Side-chain replacements in an antibody Fv against trigger factor

The target was the FKBP-type PPIase domain of trigger factor from Maridesulfovibrio salexigens: GELASVTFSAEMDGEPIPGVQADNFDLPIGEGHSLEEFEEFVKTLKAGESGETDITFPEDFINSDLAGKTATMKVTVHAVKERKMP

The starting Fv, with its heavy and light chains each numbered sequentially, was: VH: QVQLVESGGGVVRPGRSLRLSCAASGFTFSDYMMNWVRQAPGKGLEWVAYISRNGSRKYYRDSVKGRFTISRDDSKNTLYLQMNSLRTEDTAVYYCARDYQDSTSKKKKPKTGQVWGLGTTVTVSS VL: DIVMTQSPLSLSVTPGEPASISCRSSQSNFHPFIEDLFDWYLQKPGHSPQLLIYLASNRASGVPDRFSGSGSGTEYTLKISRVEAEDVGVYYCMQPLKRPMTFGQGTKLEIK

Predicted structure:
Amino acid sequence: GELASVTFSAEMDGEPIPGVQADNFDLPIGEGHSLEEFEEFVKTLKAGESGETDITFPEDFINSDLAGKTATMKVTVHAVKERKMP
Amino acid sequence: QVQLVESGGGVVRPGRSLRLSCAASGFTFSDYMMNWVRQAPGKGLEWVAYISRNGSRKYYRDSVKGRFTISRDDSKNTLYLQMNSLRTEDTAVYYCARDYQDSTSKKKKPKTGQVWGLGTTVTVSS
Amino acid sequence: DIVMTQSPLSLSVTPGEPASISCRSSQSNFHPFIEDLFDWYLQKPGHSPQLLIYLASNRASGVPDRFSGSGSGTEYTLKISRVEAEDVGVYYCMQPLKRPMTFGQGTKLEIK
Repeated sequence: GELASVTFSAEMDGEPIPGVQADNFDLPIGEGHSLEEFEEFVKTLKAGESGETDITFPEDFINSDLAGKTATMKVTVHAVKERKMP
Repeated sequence: QVQLVESGGGVVRPGRSLRLSCAASGFTFSDYMMNWVRQAPGKGLEWVAYISRNGSRKYYRDSVKGRFTISRDDSKNTLYLQMNSLRTEDTAVYYCARDYQDSTSKKKKPKTGQVWGLGTTVTVSS
Repeated sequence: DIVMTQSPLSLSVTPGEPASISCRSSQSNFHPFIEDLFDWYLQKPGHSPQLLIYLASNRASGVPDRFSGSGSGTEYTLKISRVEAEDVGVYYCMQPLKRPMTFGQGTKLEIK
């Protein structure tokens, strides 16, 4: 497992989604803790790169305000780290 | 006013079937994912099954896979658990549980957490 | 599956004294889009479980302010500042983040 240090934010219909944002967050990659589609996009970015993609939340996402809807995610990858093993 | 009422429990011998129902009222049933949770006599809480809002995703604990089927009928505001090939270890009180709604916006108006029914007792014995 | 481990499994408390219950999760319960999805429940004798704390630190409606939750990631704590007779029962931690949801083993709280 890898960790990616990321800064991200999201918009829906041109409006920011305040709860879908983070600054210098260590995102586990490939463990299924977040959205698979988001994790895959982050994997396409190298350290120091930024990108933008549309992410569709699953129909059974725990937040019903977002379930089945699409947001535009803006991501900056700061670093890629190796996950500490138990 | 939110209410979940389970029914369909009873005493049966191993290998038999039961169908549990959970009647929902006081909220828009189709907006919520639903769960069955059980509690064996003197034991802790154990999740059993989950169904998504539109019914397209279902999950089961390993010990009930292939024997239990969760389903929902939104036109009747009712959640179901079909329990086949019952075993003595399935003996428990079964609770219907509504998942809570939460916001990713971190808005200051908290949503209601999970709501639980009163439970229905299933006893599987020889 | 995420394993939730409670400590202690049993408490005997003099009325008016504080109590603390810990819950450790085998994986982080923090979701980058939702924060800490982590709940505490109380099951009073003869009753169904009732929600006490959701999203790690928010008290459910009608829960007295002597109950508080804290923690993040893999370690969470429920505190009762002054235990009362009505607080007797079994406390469960629960994570709804990764399906299937899972519960701790329970902590039985009794009055001395």

All structures and binding effects described here were predicted by computation, and none was measured.

The first candidate carried heavy D102->V in CDR-H3, and it was predicted to bind far more tightly than the start. The aspartate had only grazed target I62, N63 and S64. Valine packed against target I62 and N63, and its backbone formed hydrogen bonds with those of target I62 and S64. A small nonpolar side chain probably settled against this loop more easily than a carboxylate, which is costly to remove from water. This candidate became the parent.

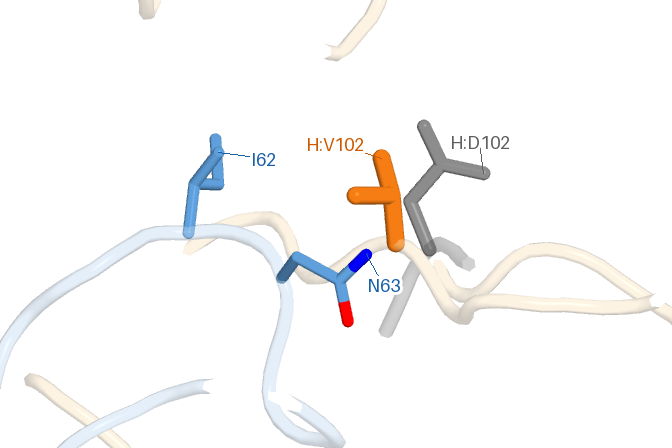
Heavy D102->V beside target I62 and N63, with the old side chain in gray, the new one in orange and target residues in blue. In every panel, a dashed line is a polar contact in that particular model; some don't hold up in repeat predictions, and the text doesn't count them.

Heavy R53->N/N54->H/R57->S, all in CDR-H2, greatly underperformed the parent in silico. Heavy R53 had hydrogen-bonded to the backbone of target E59 and F61, heavy N54 had rested against target E59, and heavy R57 had formed a salt bridge with target D60. Only a glancing contact between heavy N53 and target E59 remained. Removing two positive charges beside an acidic loop was a likely cause, though the replacements could not be judged separately.

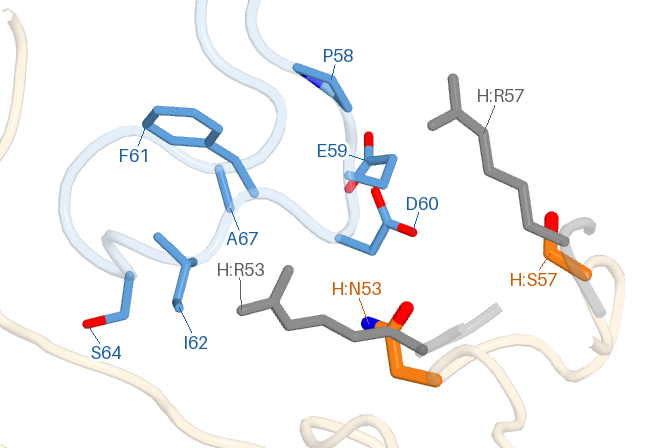
Heavy R53->N/R57->S near target E59, D60 and F61.

With light Q27->L/H31->Q/R99->G, predicted affinity was much lower. In CDR-L1, light L27 gained packing against target H33 and R83, while light Q31 traded the histidine's contacts with target S34 and F61 for a hydrogen bond to the backbone of target H33. In CDR-L3, glycine gave up a marginal contact with target D60. The lost ring, the lost charge or a more flexible loop could each have contributed.

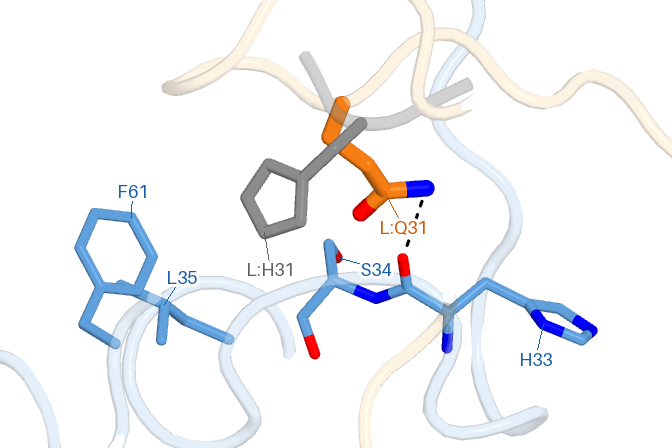
Light H31->Q with target H33, S34, L35 and F61.

Heavy M33->N in CDR-H1 outperformed the parent in silico. Like methionine, asparagine lay against target D60, but it also hydrogen-bonded to that residue's backbone, suggesting that a short amide suited this polar spot. Nearby, heavy R53 gained a salt bridge with target E59 and lost its bond to target F61. The replacement was carried forward.

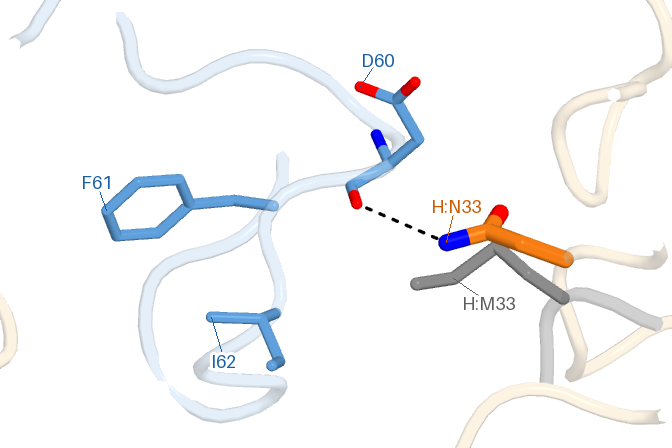
Heavy M33->N next to target D60, F61 and I62.

Heavy S103->T in CDR-H3 left predicted affinity about the same. Serine had brushed target N63 and D65, and threonine packed against the latter to no evident benefit. The parent was retained.

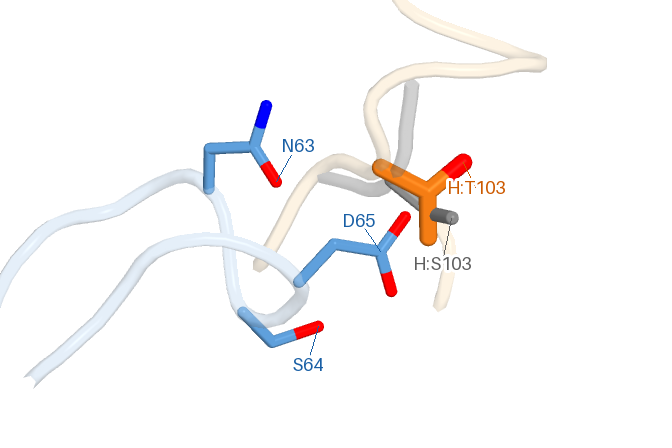
Heavy S103->T alongside target N63, S64 and D65.

The next candidate combined heavy R57->F with light L97->D/R99->Y and was predicted to bind far more weakly. Phenylalanine still touched target D60 but could not replace the arginine's salt bridge. In CDR-L3, aspartate lost the leucine's packing against target H33, and neighbouring light K98 lost its salt bridge with target E31. Light Y99 remained at the fringe of target D60. All three replacements made the binder's net charge more negative, plausibly a poor match for these acidic residues.

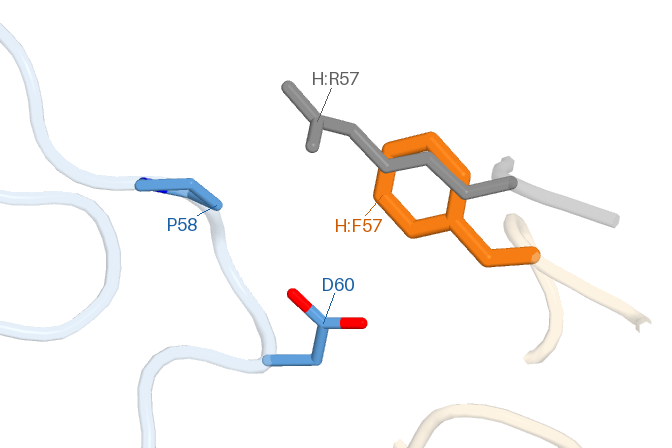
Heavy R57->F beside target P58 and D60.

Light F33->N in CDR-L1 underperformed by a wide margin in silico. The phenylalanine had sat in a hydrophobic pocket lined by target F8, V20, L35, F38, F57, F61 and M73. With asparagine, the complex could not be modelled reliably, so its contacts were unknown. A small polar amide was presumably unable to fill the pocket as the ring had.

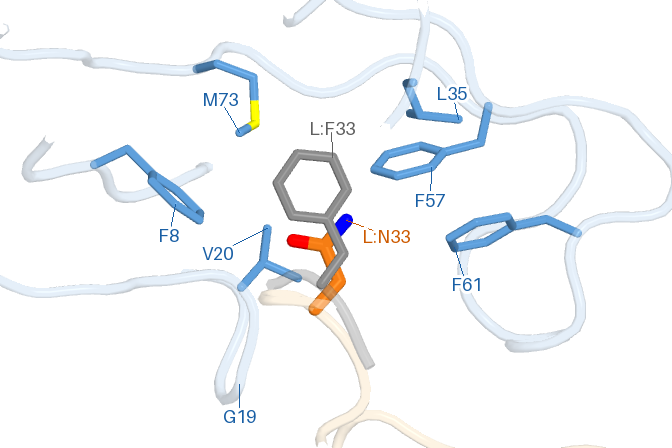
Light F33->N among target F8, V20, L35, F57, F61 and M73.

For heavy G113->Q in CDR-H3, predicted binding was essentially unchanged. Neither residue made lasting contact with the target, and glycine was kept.

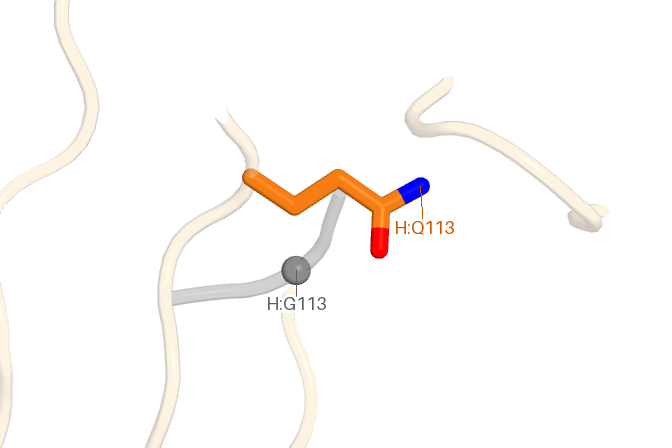
Heavy G113->Q, with no target residue near enough to draw.

Heavy T104->Y together with light S28->H/H31->T gave a much lower predicted affinity. Tyrosine lost the threonine's hydrogen bond to target N63 and lay against target G19 instead of P18, while heavy V102 lost its packing against target I62. Light H28 gained contacts with target P28, H33 and R83, but light T31 gave up those with target S34 and F61. Both candidates that replaced light H31 had now fared badly, hinting that the histidine mattered, although neither isolated it.

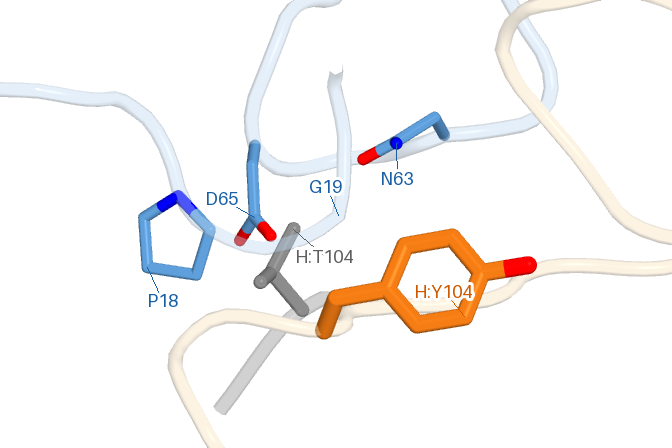
Heavy T104->Y near target P18, G19, N63 and D65.

Heavy T104->N performed on a par with the parent in silico. Asparagine preserved the hydrogen bond to target N63 and the backbone bond to target D65, while its packing moved from target P18 to D65 and L66. This apparently even exchange between small polar residues was not adopted.

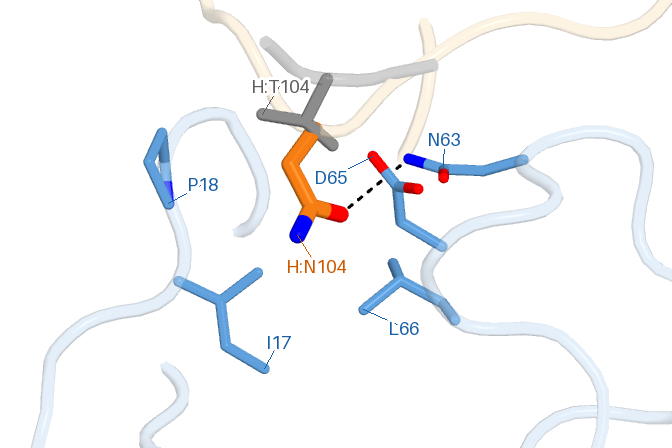
Heavy T104->N with target P18, N63, D65 and L66.

A candidate with heavy T104->D and light F30->L/P32->I was predicted to bind more tightly. Light I32 kept the proline's contacts with target F8, F25 and S34 and also reached target A22 and F38. It formed a backbone hydrogen bond with target H33 too, possibly through the amide hydrogen that proline lacks. Light L30 preserved the phenylalanine's contacts with target F25 and H33, whereas heavy D104 retained only the backbone bond to target D65. The contacts pointed to isoleucine, but this candidate alone could not assign credit. All three replacements entered the parent.

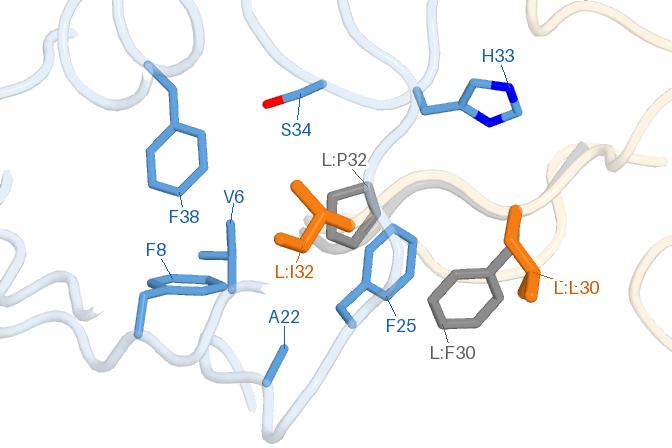
Light F30->L/P32->I against target F8, A22, F25, H33, S34 and F38.

Predicted affinity was far lower after heavy S52->Y in CDR-H2. Tyrosine packed against target D60, as serine had, and added a hydrogen bond to it, but heavy R57 lost its salt bridge to the same residue. The bulky ring may have displaced a more valuable interaction than the one it supplied.

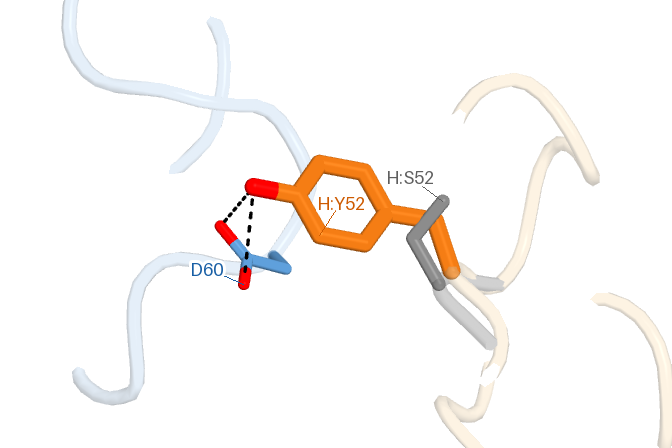
Heavy S52->Y beside target D60.

Heavy S103->T/S105->N/K109->L in CDR-H3 made little difference to predicted affinity. Heavy T103 hydrogen-bonded to target D65. Heavy N105 exchanged the serine's bond to the backbone of target P18 for bonds to target G19 and N63, and packed against target V20 and L66. Heavy position 109 had no persistent contact either way. The added contacts brought no clear gain, and the parent stood.

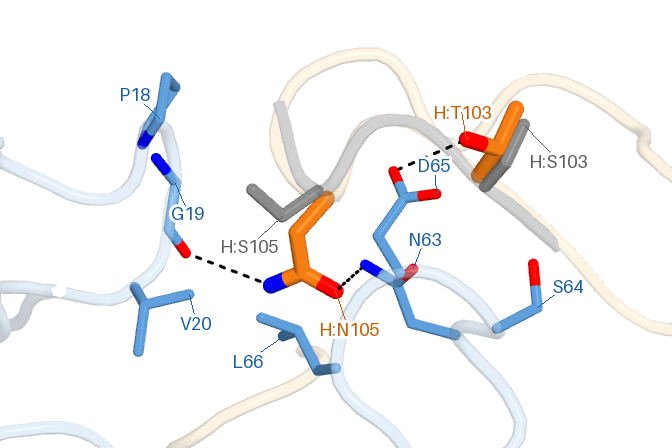
Heavy S103->T/S105->N near target P18, G19, V20, N63, D65 and L66.

Heavy R53->D was predicted to bind much more weakly. Arginine had held target E59 through a salt bridge and a hydrogen bond to its backbone, and aspartate kept neither. Backbone bonds from CDR-H3 to target S64 and D65 were also lost. Repulsion from target E59 and D60 was a likely contributor, and the earlier candidate with asparagine here was consistent with a need for the arginine itself.

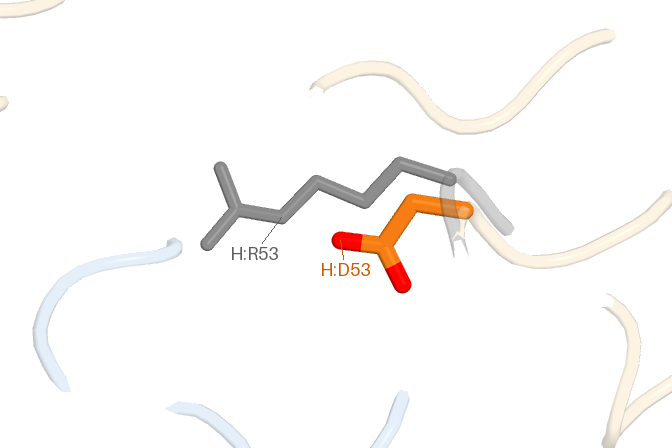
Heavy R53->D, with the old binder laid onto the new pose and no target residue close enough to draw.

Light S28->Q in CDR-L1 underperformed the parent in silico. Both residues only skimmed target H33. Elsewhere, heavy K106 lost contact with target P18, while light H31 and F33 gained packing. These shifts did not explain the result.

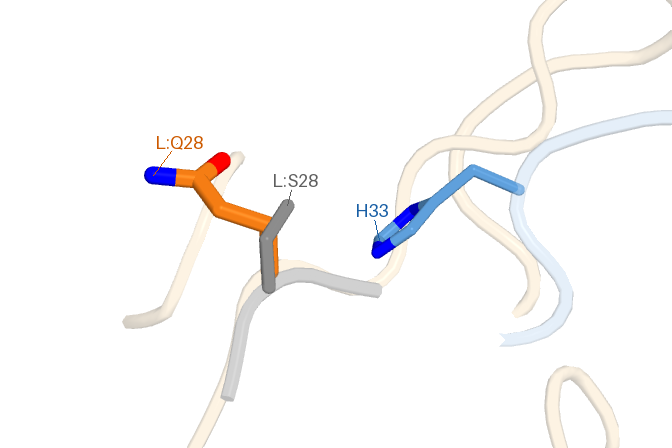
Light S28->Q next to target H33.

With heavy S103->Y, predicted affinity was lower. Tyrosine, like serine, made only faint contact with target N63 and D65. Since threonine had been tolerated, size may have mattered, but the contacts showed no clear cause.

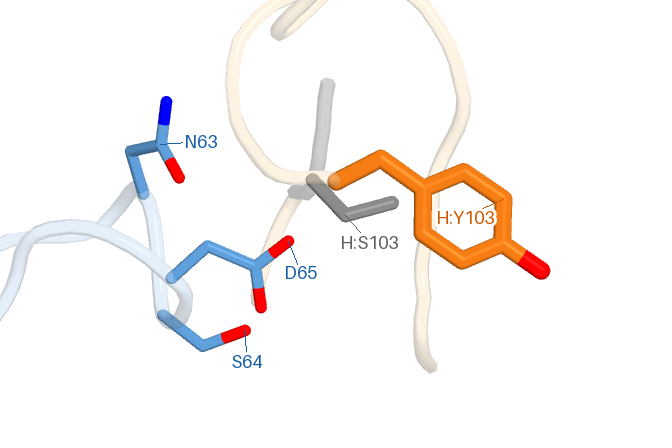
Heavy S103->Y alongside target N63, S64 and D65.

Light I32->P, which restored the starting residue, was predicted to bind more weakly. Proline touched target F8, F25, L27 and S34, but lost target A22 and F38 and the backbone bond with target H33. Because light L30 and heavy D104 stayed in place, this comparison isolated a benefit from isoleucine, probably through fuller packing and a backbone free to donate a hydrogen bond.

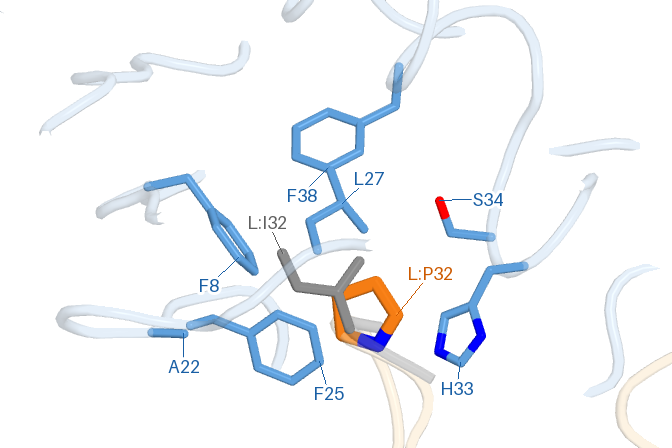
Light I32->P among target F8, A22, F25, L27, H33, S34 and F38.

The best design overall carried heavy M33->N/D102->V/T104->D and light F30->L/P32->I, and was predicted to bind far more tightly than the start: VH: QVQLVESGGGVVRPGRSLRLSCAASGFTFSDYNMNWVRQAPGKGLEWVAYISRNGSRKYYRDSVKGRFTISRDDSKNTLYLQMNSLRTEDTAVYYCARDYQVSDSKKKKPKTGQVWGLGTTVTVSS VL: DIVMTQSPLSLSVTPGEPASISCRSSQSNLHIFIEDLFDWYLQKPGHSPQLLIYLASNRASGVPDRFSGSGSGTEYTLKISRVEAEDVGVYYCMQPLKRPMTFGQGTKLEIK

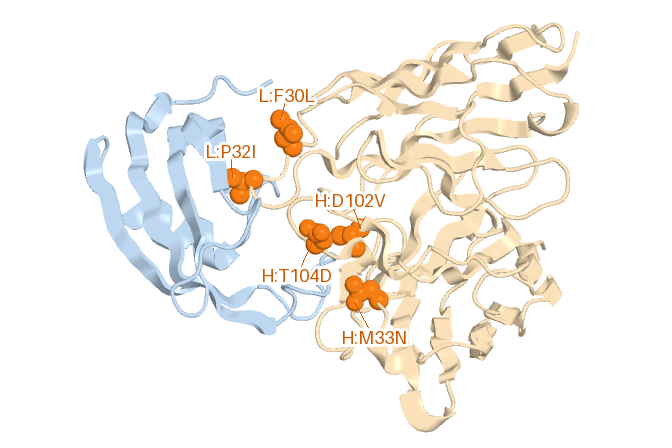
The whole final complex, with the target in pale blue, the binder in pale orange and side chains that differ from the start as orange spheres.

The predictions favored a binder that filled the target's hydrophobic pocket from CDR-L1, with an aromatic ring at light 33 and a branched nonpolar residue at light 32. Along the target loop from E59 to D65, they favored a small hydrophobic side chain at heavy 102, a short amide at heavy 33, a small residue at heavy 52 and arginine at heavy 53. Keeping heavy R57 and light H31 also looked preferable, although neither was replaced alone. Heavy 103 and 104 accepted other small polar residues.

The predictions disfavored a small polar residue at light 33, proline at light 32, glutamine at light 28, negative charge at heavy 53 or 102, and a bulky ring at heavy 52 or 103. Extra contacts at the rim appeared to matter less than filling the pocket and keeping the salt bridges to target E59 and D60.